The target is a bacterial TIGR04076 family protein.

Target sequence: MMAKVRITVVKRPVHEDLIDAYINKERYPDGFGRCPLWDEKKEFIVENWPDEPADFPCDWAWTDIQRDVAMLLFGANPPWMARPGTAISCCSDGFRPVSFLLERIEE

Starting minibinder: SELEGFIEVVNNGIKSIEKALEKKDFKKFLKKFNALKNLLEFFAAAAQEPGGLDIYFDDPEDRKKVKEVIKEGLEILKELYEEYLKAKNQ

The predicted pose of the binder on its target:
Amino acid sequence: MMAKVRITVVKRPVHEDLIDAYINKERYPDGFGRCPLWDEKKEFIVENWPDEPADFPCDWAWTDIQRDVAMLLFGANPPWMARPGTAISCCSDGFRPVSFLLERIEE
Amino acid sequence: SELEGFIEVVNNGIKSIEKALEKKDFKKFLKKFNALKNLLEFFAAAAQEPGGLDIYFDDPEDRKKVKEVIKEGLEILKELYEEYLKAKNQ
């Protein structure tokens, strides 16, 4: 039986204090907000690790989370999670890290 | 078991890498290669720490066996990288 992993964008934090203090304001004169790559689609299925999902919009986020995907696929259950077969992961954007719920699914 | 799952993930990853190499899709080869290398190197490091595998593998015997799977997987990746270098040049 081949398991799959569902990726769900569950939160798009913005560290406004860090942005105000450290952003290059010449490059971003109109501001720096939450990551827009996830506006249209927030749910993705990993069919064939190590391949990212077909419409996954950010290779950096995939690089950041793909090991947790593999961990769930081999059957591990992180003990800090309330439910087995789940994990919380995030991208490495220090100003606006996107949070992903990862869920092992059967089908 | 987690060990059986780990072996399956590693083998599927190797198969996916080999297919990319056969098709001479070197961009996909590198992406897949780096993902599996990252996985194996992470668990190699975890295996060196006392109890480092405990949260991933419930069975103590599986924790012992997974070390060998990691080692063998890394050797296969080394061979695949050498094949990639040859194919890239020709």
């Amino acid at each position: 039986m081949m398991a799959k992993v569902r990726i769900t964008v569950v939160k798009r934090p913005v560290h406004e204090d860090l942005i105000d203090a450290y952003i290059n304001k010449e490059r971003y004169p109109d501001g720096f907000g939450r990551c827009p790559l996830w506006d249209e689609k927030k749910e993705f299925i990993v069919e064939n690790w190590p391949d990212e999902p077909a419409d996954f919009p950010c290779d950096w986020a995939w690089t950041d989370i793909q090991r947790d995907v593999a961990m769930l696929l081999f059957g591990a259950n992180p003990p800090w999670m309330a439910r087995p077969g789940t994990a919380i992961s995030c991208c490495s954007d220090g100003f606006r890290p996107v949070s992903f719920l990862l869920e092992r699914i059967e089908e | 078991s987690e060990l059986e799952g780990f072996i399956e993930v590693v083998n599927n990853g190797i198969k996916s890498i080999e297919k990319a190499l056969e098709k001479k899709d070197f961009k996909k080869f590198l992406k897949k290669f780096n993902a599996l290398k990252n996985l194996l190197e992470f668990f190699a490091a975890a295996a060196q720490e006392p109890g480092g595998l405990d949260i991933y593998f419930d069975d103590p015997e599986d924790r012992k066996k997974v070390k060998e799977v990691i080692k063998e997987g890394l050797e296969i990746l080394k061979e695949l990288y050498e094949e990639y270098l040859k194919a890239k040049n020709q």

All structures and binding effects here are predicted by a model, and none is an experimental result.

## Mutant 1

What does Gly5Ser + Ser16Arg + Lys32Arg do to the starting binder?

It is expected to hurt. In the binder's first helix, Ser5 meets target Phe74, and Arg16 reaches target Asn48 and Pro50 and forms a salt bridge with Asp51. In the second helix, Arg32 keeps lysine's contacts with target Pro50 and Asp51. These gains do not explain the decline. The starting design remains the current lead.

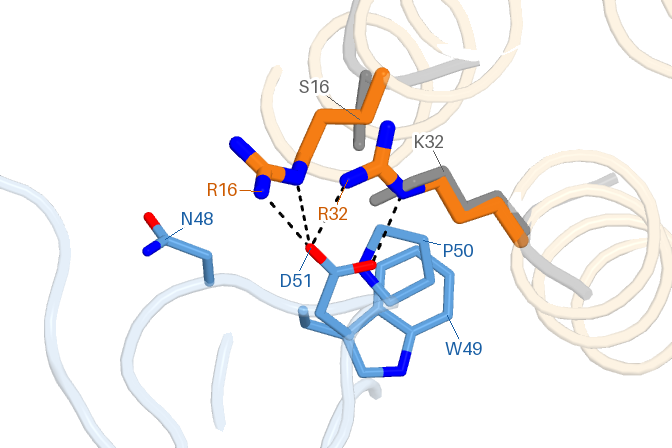
Ser16Arg + Lys32Arg near target Asn48, Trp49, Pro50 and Asp51, with old side chains gray, new ones orange and target residues blue. Dashes in these pictures mark polar contacts in a single prediction; the text goes by what most predictions agree on, which may be fewer bonds.

## Mutant 2

How does Glu2Gln + Asn38Asp fare?

The pair is expected to enhance affinity and becomes the current lead. Glu2 only grazes the target, whereas glutamine's amide hydrogen-bonds to the backbone of target Gly75. In the second helix, Asp38 exchanges asparagine's hydrogen bonds to target Gln66 and Arg67 for a salt bridge with Arg67. Either better-matched polar contact could contribute.

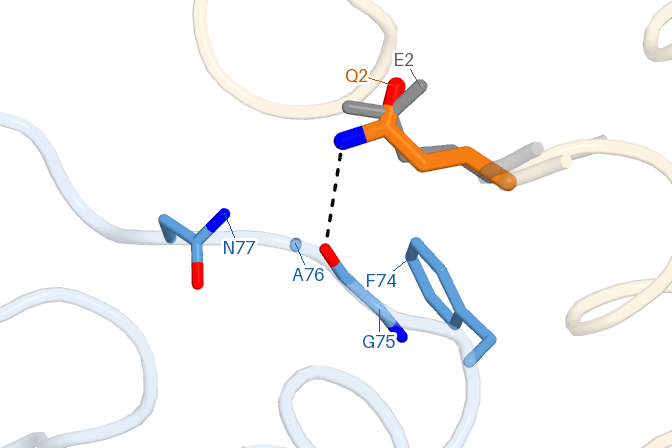
Glu2Gln beside target Phe74, Gly75, Ala76 and Asn77.

## Mutant 3

What follows from Gln2Asn + Ala35Glu + Leu39Val?

By the model, this mutant is much less likely to bind. The shorter Asn2 loses the hydrogen bond to target Gly75. Glu35 leaves target Trp49 for Trp62 and Gln66, while Val39 keeps Trp49 but trades Ala70 for Arg67. New hydrogen bonds from Glu35 apparently cannot offset the disturbance.

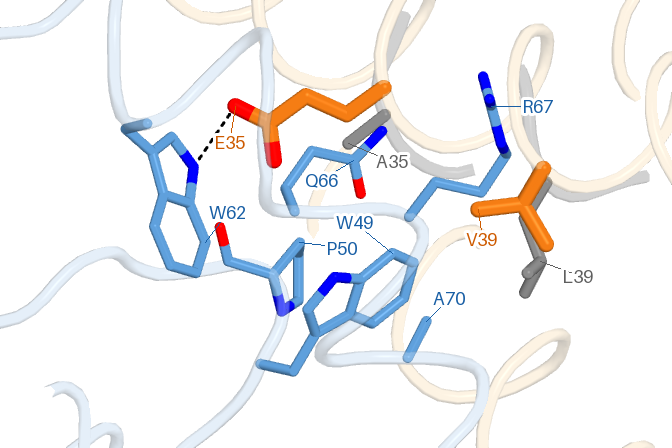
Ala35Glu + Leu39Val among target Trp49, Pro50, Trp62, Gln66, Arg67 and Ala70.

## Mutant 4

What is the effect of Asn12Arg + Ala35Leu?

Affinity is expected to fall. Arg12, in the first helix, firms up a marginal contact with target Met2. Leu35 lies against target Pro50 and Gln66, giving up alanine's contact with Trp49. The larger side chain may fit poorly, but neither edit is tested alone.

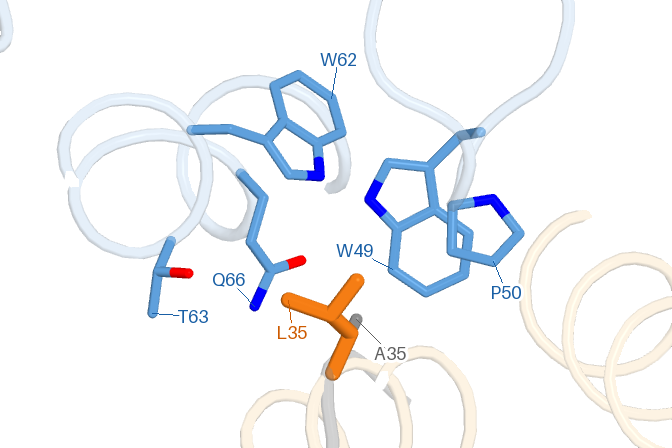
Ala35Leu near target Trp49, Pro50, Trp62, Thr63 and Gln66.

## Mutant 5

How does the binder respond to Phe42Leu + Tyr56Leu?

The edits are predicted to be very damaging, and the model cannot place the binder reliably. In the current lead, Phe42 rests against target Arg67, and the loop residue Tyr56 covers target Met71, Phe74 and Ala76. Leucine is hydrophobic but lacks the flat ring these surfaces may need.

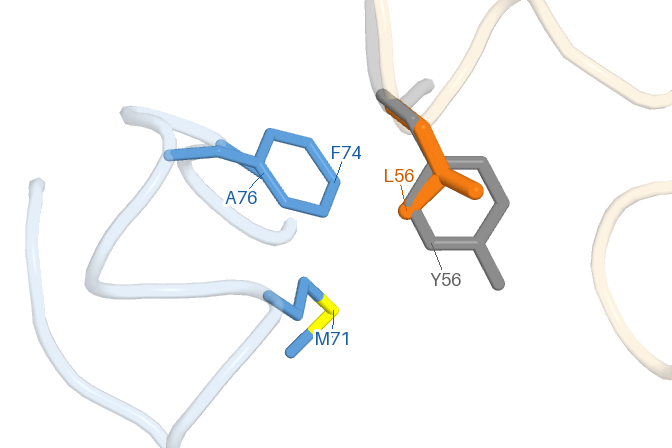
Tyr56Leu beside target Met71, Phe74 and Ala76.

## Mutant 6

What about Phe6Leu + Phe42Leu?

This is expected to hurt badly, leaving no trustworthy binding arrangement. It removes the first-helix ring that meets target Phe74 and the second-helix ring against target Arg67. Phe42Leu is shared with the previous mutant, which casts suspicion on it without isolating it.

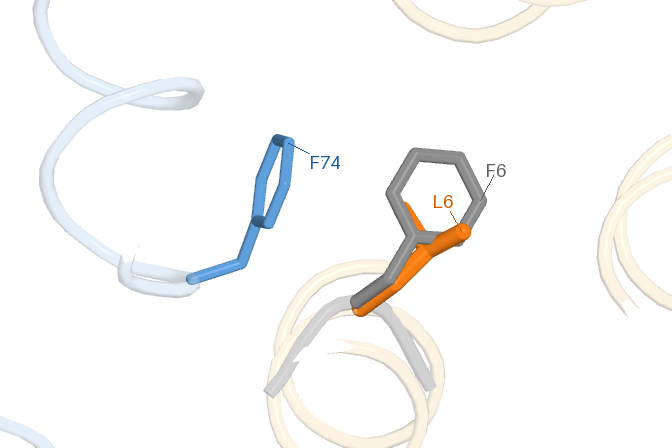
Phe6Leu next to target Phe74.

## Mutant 7

Where does Gly5Leu + Phe6Leu leave the design?

The model makes it far less likely to bind. Both leucines touch target Phe74, but binder Val9 and Tyr56 lose their hold on that ring. Added bulk at position 5 or the altered shape at 6 may disrupt the cluster around it.

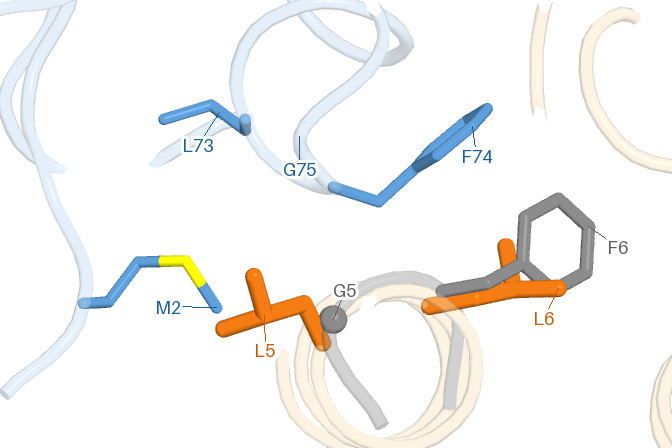
Gly5Leu + Phe6Leu near target Met2, Leu73, Phe74 and Gly75.

## Mutant 8

What comes of Leu39Trp + Ile55Tyr + Tyr56Met?

The trio is expected to reduce affinity sharply, and the binder's placement becomes uncertain. Leu39 ordinarily sits against target Trp49 and Ala70, where tryptophan may be too large. The loop edits also enlarge the residue facing target Pro79 and Trp80 and remove the ring over target Met71 and Phe74.

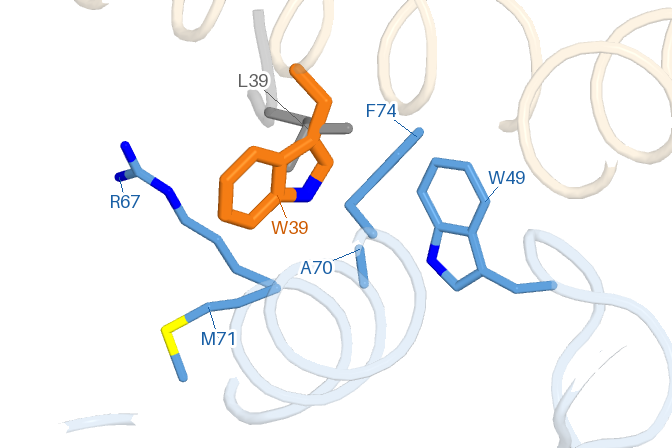
Leu39Trp among target Trp49, Arg67, Ala70, Met71 and Phe74.

## Mutant 9

How does Gln2Pro + Glu8Asp + Ile55Ala compare with the current lead?

It is predicted to be highly damaging. Proline cannot donate glutamine's hydrogen bond to target Gly75, the shorter Asp8 loses target Met2, and Ala55 keeps target Pro79 but not Trp80. Binder Tyr56 also slips off target Phe74. The losses plausibly add up.

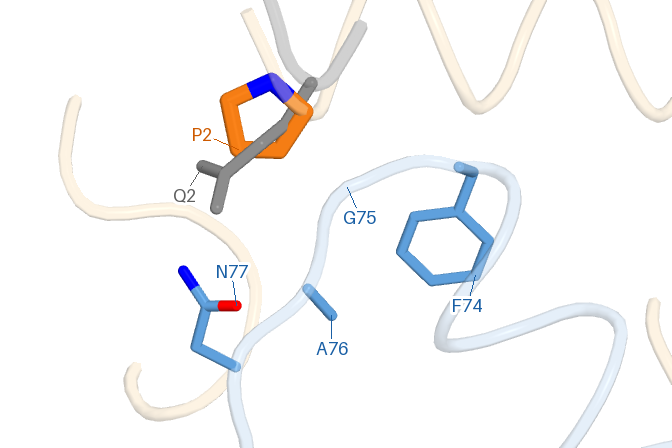
Gln2Pro beside target Phe74, Gly75, Ala76 and Asn77.

## Mutant 10

What does Lys32Tyr + Ala35Leu do?

It is expected to hurt. Tyr32 stays against target Pro50 but replaces the salt bridge to Asp51 with a hydrogen bond. Leu35 moves from target Trp49 to Trp62 and Gln66, and binder Asp38 loses its salt bridge to target Arg67. All three mutants enlarging Ala35 have fallen behind, suggesting limited room there.

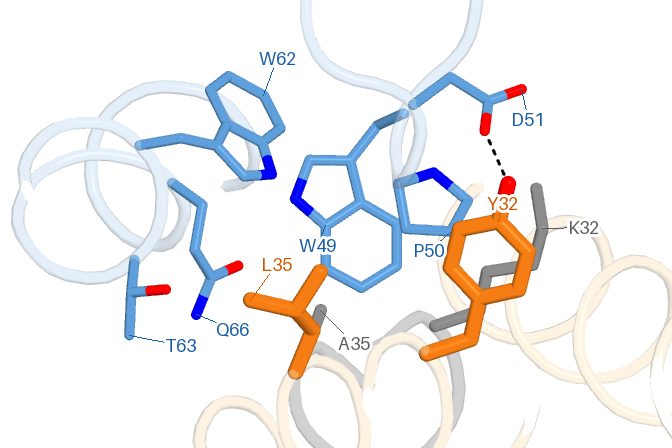
Lys32Tyr + Ala35Leu near target Trp49, Pro50, Asp51, Trp62, Thr63 and Gln66.

## Mutant 11

What happens with Phe6Pro + Glu8Gln?

Predicted affinity drops steeply, and the model finds no dependable complex. Proline removes the ring against target Phe74 and can distort the binder's first helix. That seems a likelier cause than neutralizing Glu8 beside target Met2, though the effects are not separated.

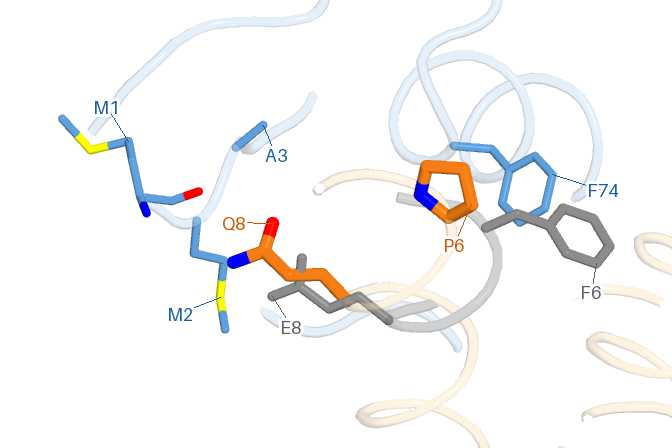
Phe6Pro + Glu8Gln near target Met1, Met2, Ala3 and Phe74.

## Mutant 12

How does Lys27Ser + Phe42Tyr turn out?

It is predicted to be advantageous and becomes the current lead. Position 27, in the second helix, makes no lasting target contact as either residue. Tyr42 keeps an aromatic face against target Arg67, a pairing that suits arginine's flat, charged group. With no new contact appearing, the source of the gain is unclear.

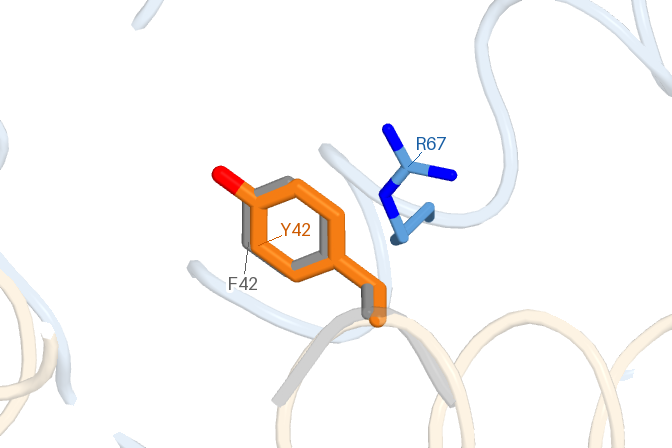
Phe42Tyr against target Arg67.

## Mutant 13

What is the result of Val9Trp + Asp38His?

Binding becomes much less likely, by the model, which settles on no reliable arrangement. Val9 nestles against target Trp49, Leu73 and Phe74, a space tryptophan may overfill. Histidine also removes the negative charge paired with target Arg67.

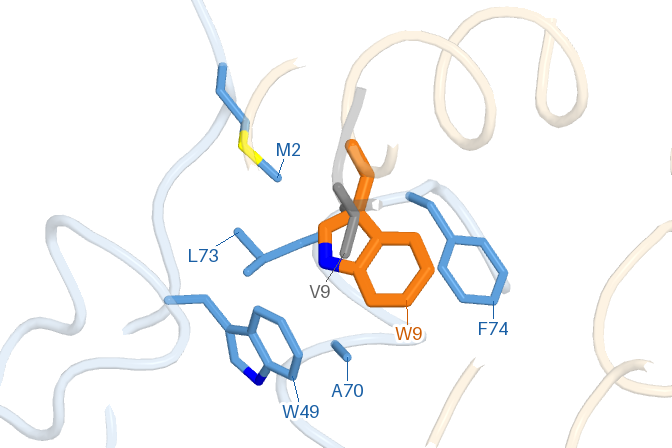
Val9Trp among target Met2, Trp49, Ala70, Leu73 and Phe74.

## Mutant 14

How does Gln2Asn + Phe57Tyr perform?

The pair is expected to hurt severely, with the binder's position left in doubt. Asn2 may again be too short to hydrogen-bond to target Gly75. The loop residue Phe57 contacts target Phe74, and an added hydroxyl could be awkward in that hydrophobic setting.

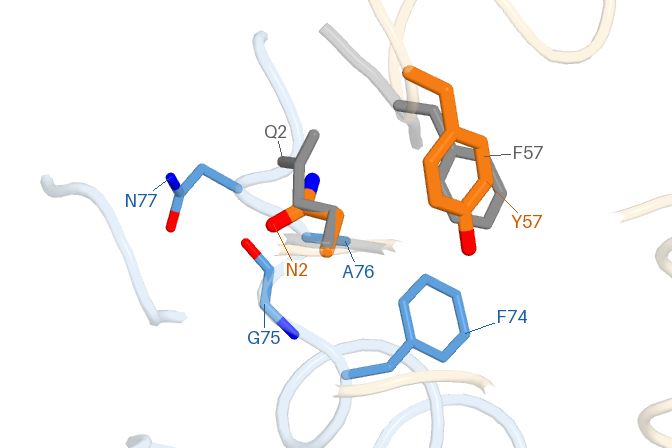
Gln2Asn + Phe57Tyr near target Phe74, Gly75, Ala76 and Asn77.

## Mutant 15

What does Asn12Arg + Phe43Tyr + Ile55Asn bring?

This combination is expected to help and becomes the current lead. Arg12 reaches target Met2, Tyr43 keeps a ring against target Phe74, and the polar Asn55 preserves isoleucine's contacts with target Pro79 and Trp80. Binder Tyr56 gains Trp80 too, while binder Ala35 loses target Trp49. Asn12Arg also appeared in mutant 4, so its own value remains uncertain.

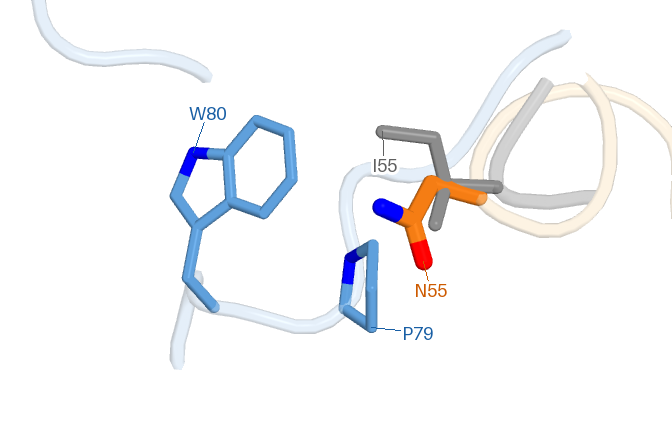
Ile55Asn beside target Pro79 and Trp80.

## Mutant 16

What follows Tyr42His + Tyr43Val?

A large loss of affinity is predicted. His42 still touches target Arg67 and adds Met71, but the small Val43 no longer reaches target Phe74. Binder Tyr56 loses target Trp80, and binder Asp38 loses a hydrogen bond that it makes to target Gln66 in the current lead. Shrinking these neighboring aromatics probably loosens the interface.

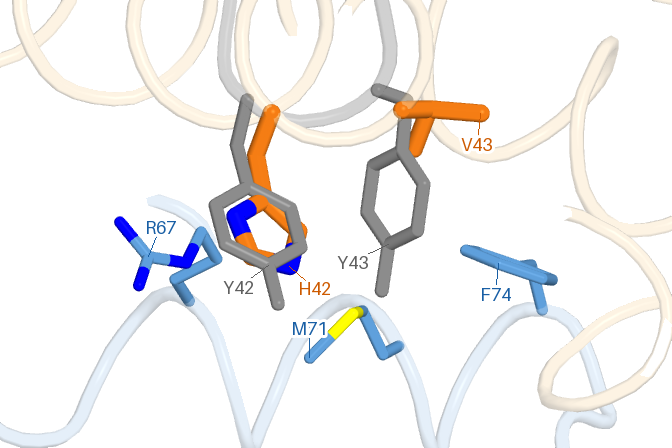
Tyr42His + Tyr43Val near target Arg67, Met71 and Phe74.

## Mutant 17

How does Gly5Ala + Asp38Phe fare?

It is expected to reduce affinity. Ala5 gains contact with target Phe74 while binder Tyr56 loses it. Phe38 only skims target Gln66 and Arg67, forfeiting aspartate's hydrogen bond and salt bridge. Those polar losses are a plausible cause, although every mutant enlarging Gly5 has also done worse.

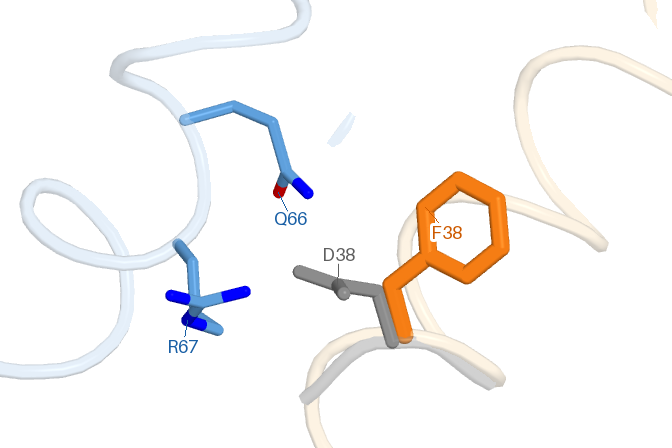
Asp38Phe beside target Gln66 and Arg67.

## Mutant 18

What is the effect of Phe6Gln + Leu36Val + Tyr43Phe?

It is predicted to be strongly damaging. Gln6 still touches target Phe74 and hydrogen-bonds to its backbone, Val36 keeps target Trp49, and Phe43 adds target Met71 and Ala76. However, binder Val9 loses target Phe74, binder Gln2 its hydrogen bond to target Gly75, and binder Lys31 its salt bridge to target Asp59. Since earlier leads carried Phe43, the other edits are likelier causes.

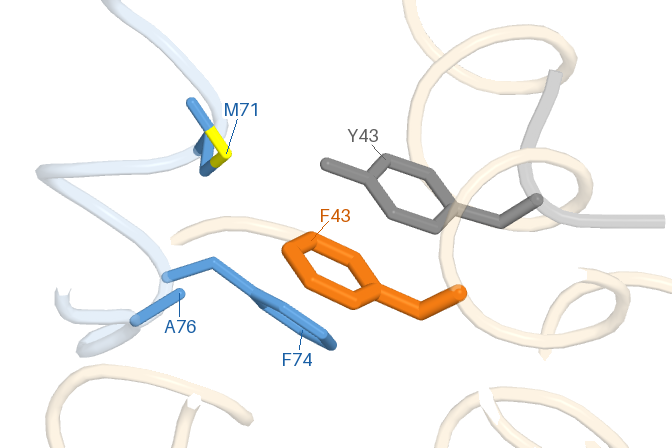
Tyr43Phe near target Met71, Phe74 and Ala76.

## What the target wants

Mutant 15 is the best design overall, carrying Glu2Gln + Asn12Arg + Lys27Ser + Asn38Asp + Phe42Tyr + Phe43Tyr + Ile55Asn. Its interface is modelled with confidence, and it is predicted to bind far better than the start.

Final sequence: SQLEGFIEVVNRGIKSIEKALEKKDFSKFLKKFNALKDLLEYYAAAAQEPGGLDNYFDDPEDRKKVKEVIKEGLEILKELYEEYLKAKNQ

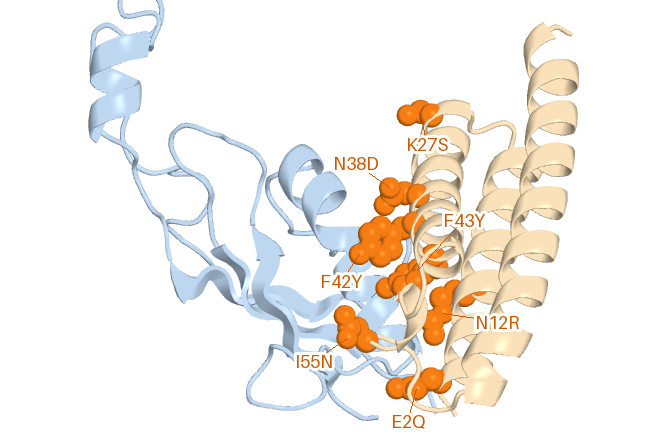
The final complex, with the target pale blue, the binder pale orange and side chains that differ from the start as orange spheres.

The predictions favor surrounding target Phe74 with the binder's aromatic Phe6, Tyr43, Tyr56 and Phe57 and compact Val9. Binder Val9, Leu36 and Leu39 cover target Trp49, and a ring at position 42, tyrosine in the best design, faces target Arg67. Binder position 55 accepts isoleucine or asparagine against target Pro79 and Trp80.

The favored polar partners are binder Gln2 for the backbone of target Gly75, Asp38 for target Gln66 and Arg67, and Lys31 and Lys32 for target Asp59 and Asp51, respectively.

Because the edits come in groups, the cautions are inferences. The predictions disfavor replacing the interface aromatics with smaller side chains, enlarging binder positions 5 and 35, putting tryptophan at 9 or 39, shortening Gln2 and removing the charge of Asp38. New contacts often fail to pay off when established ones are lost.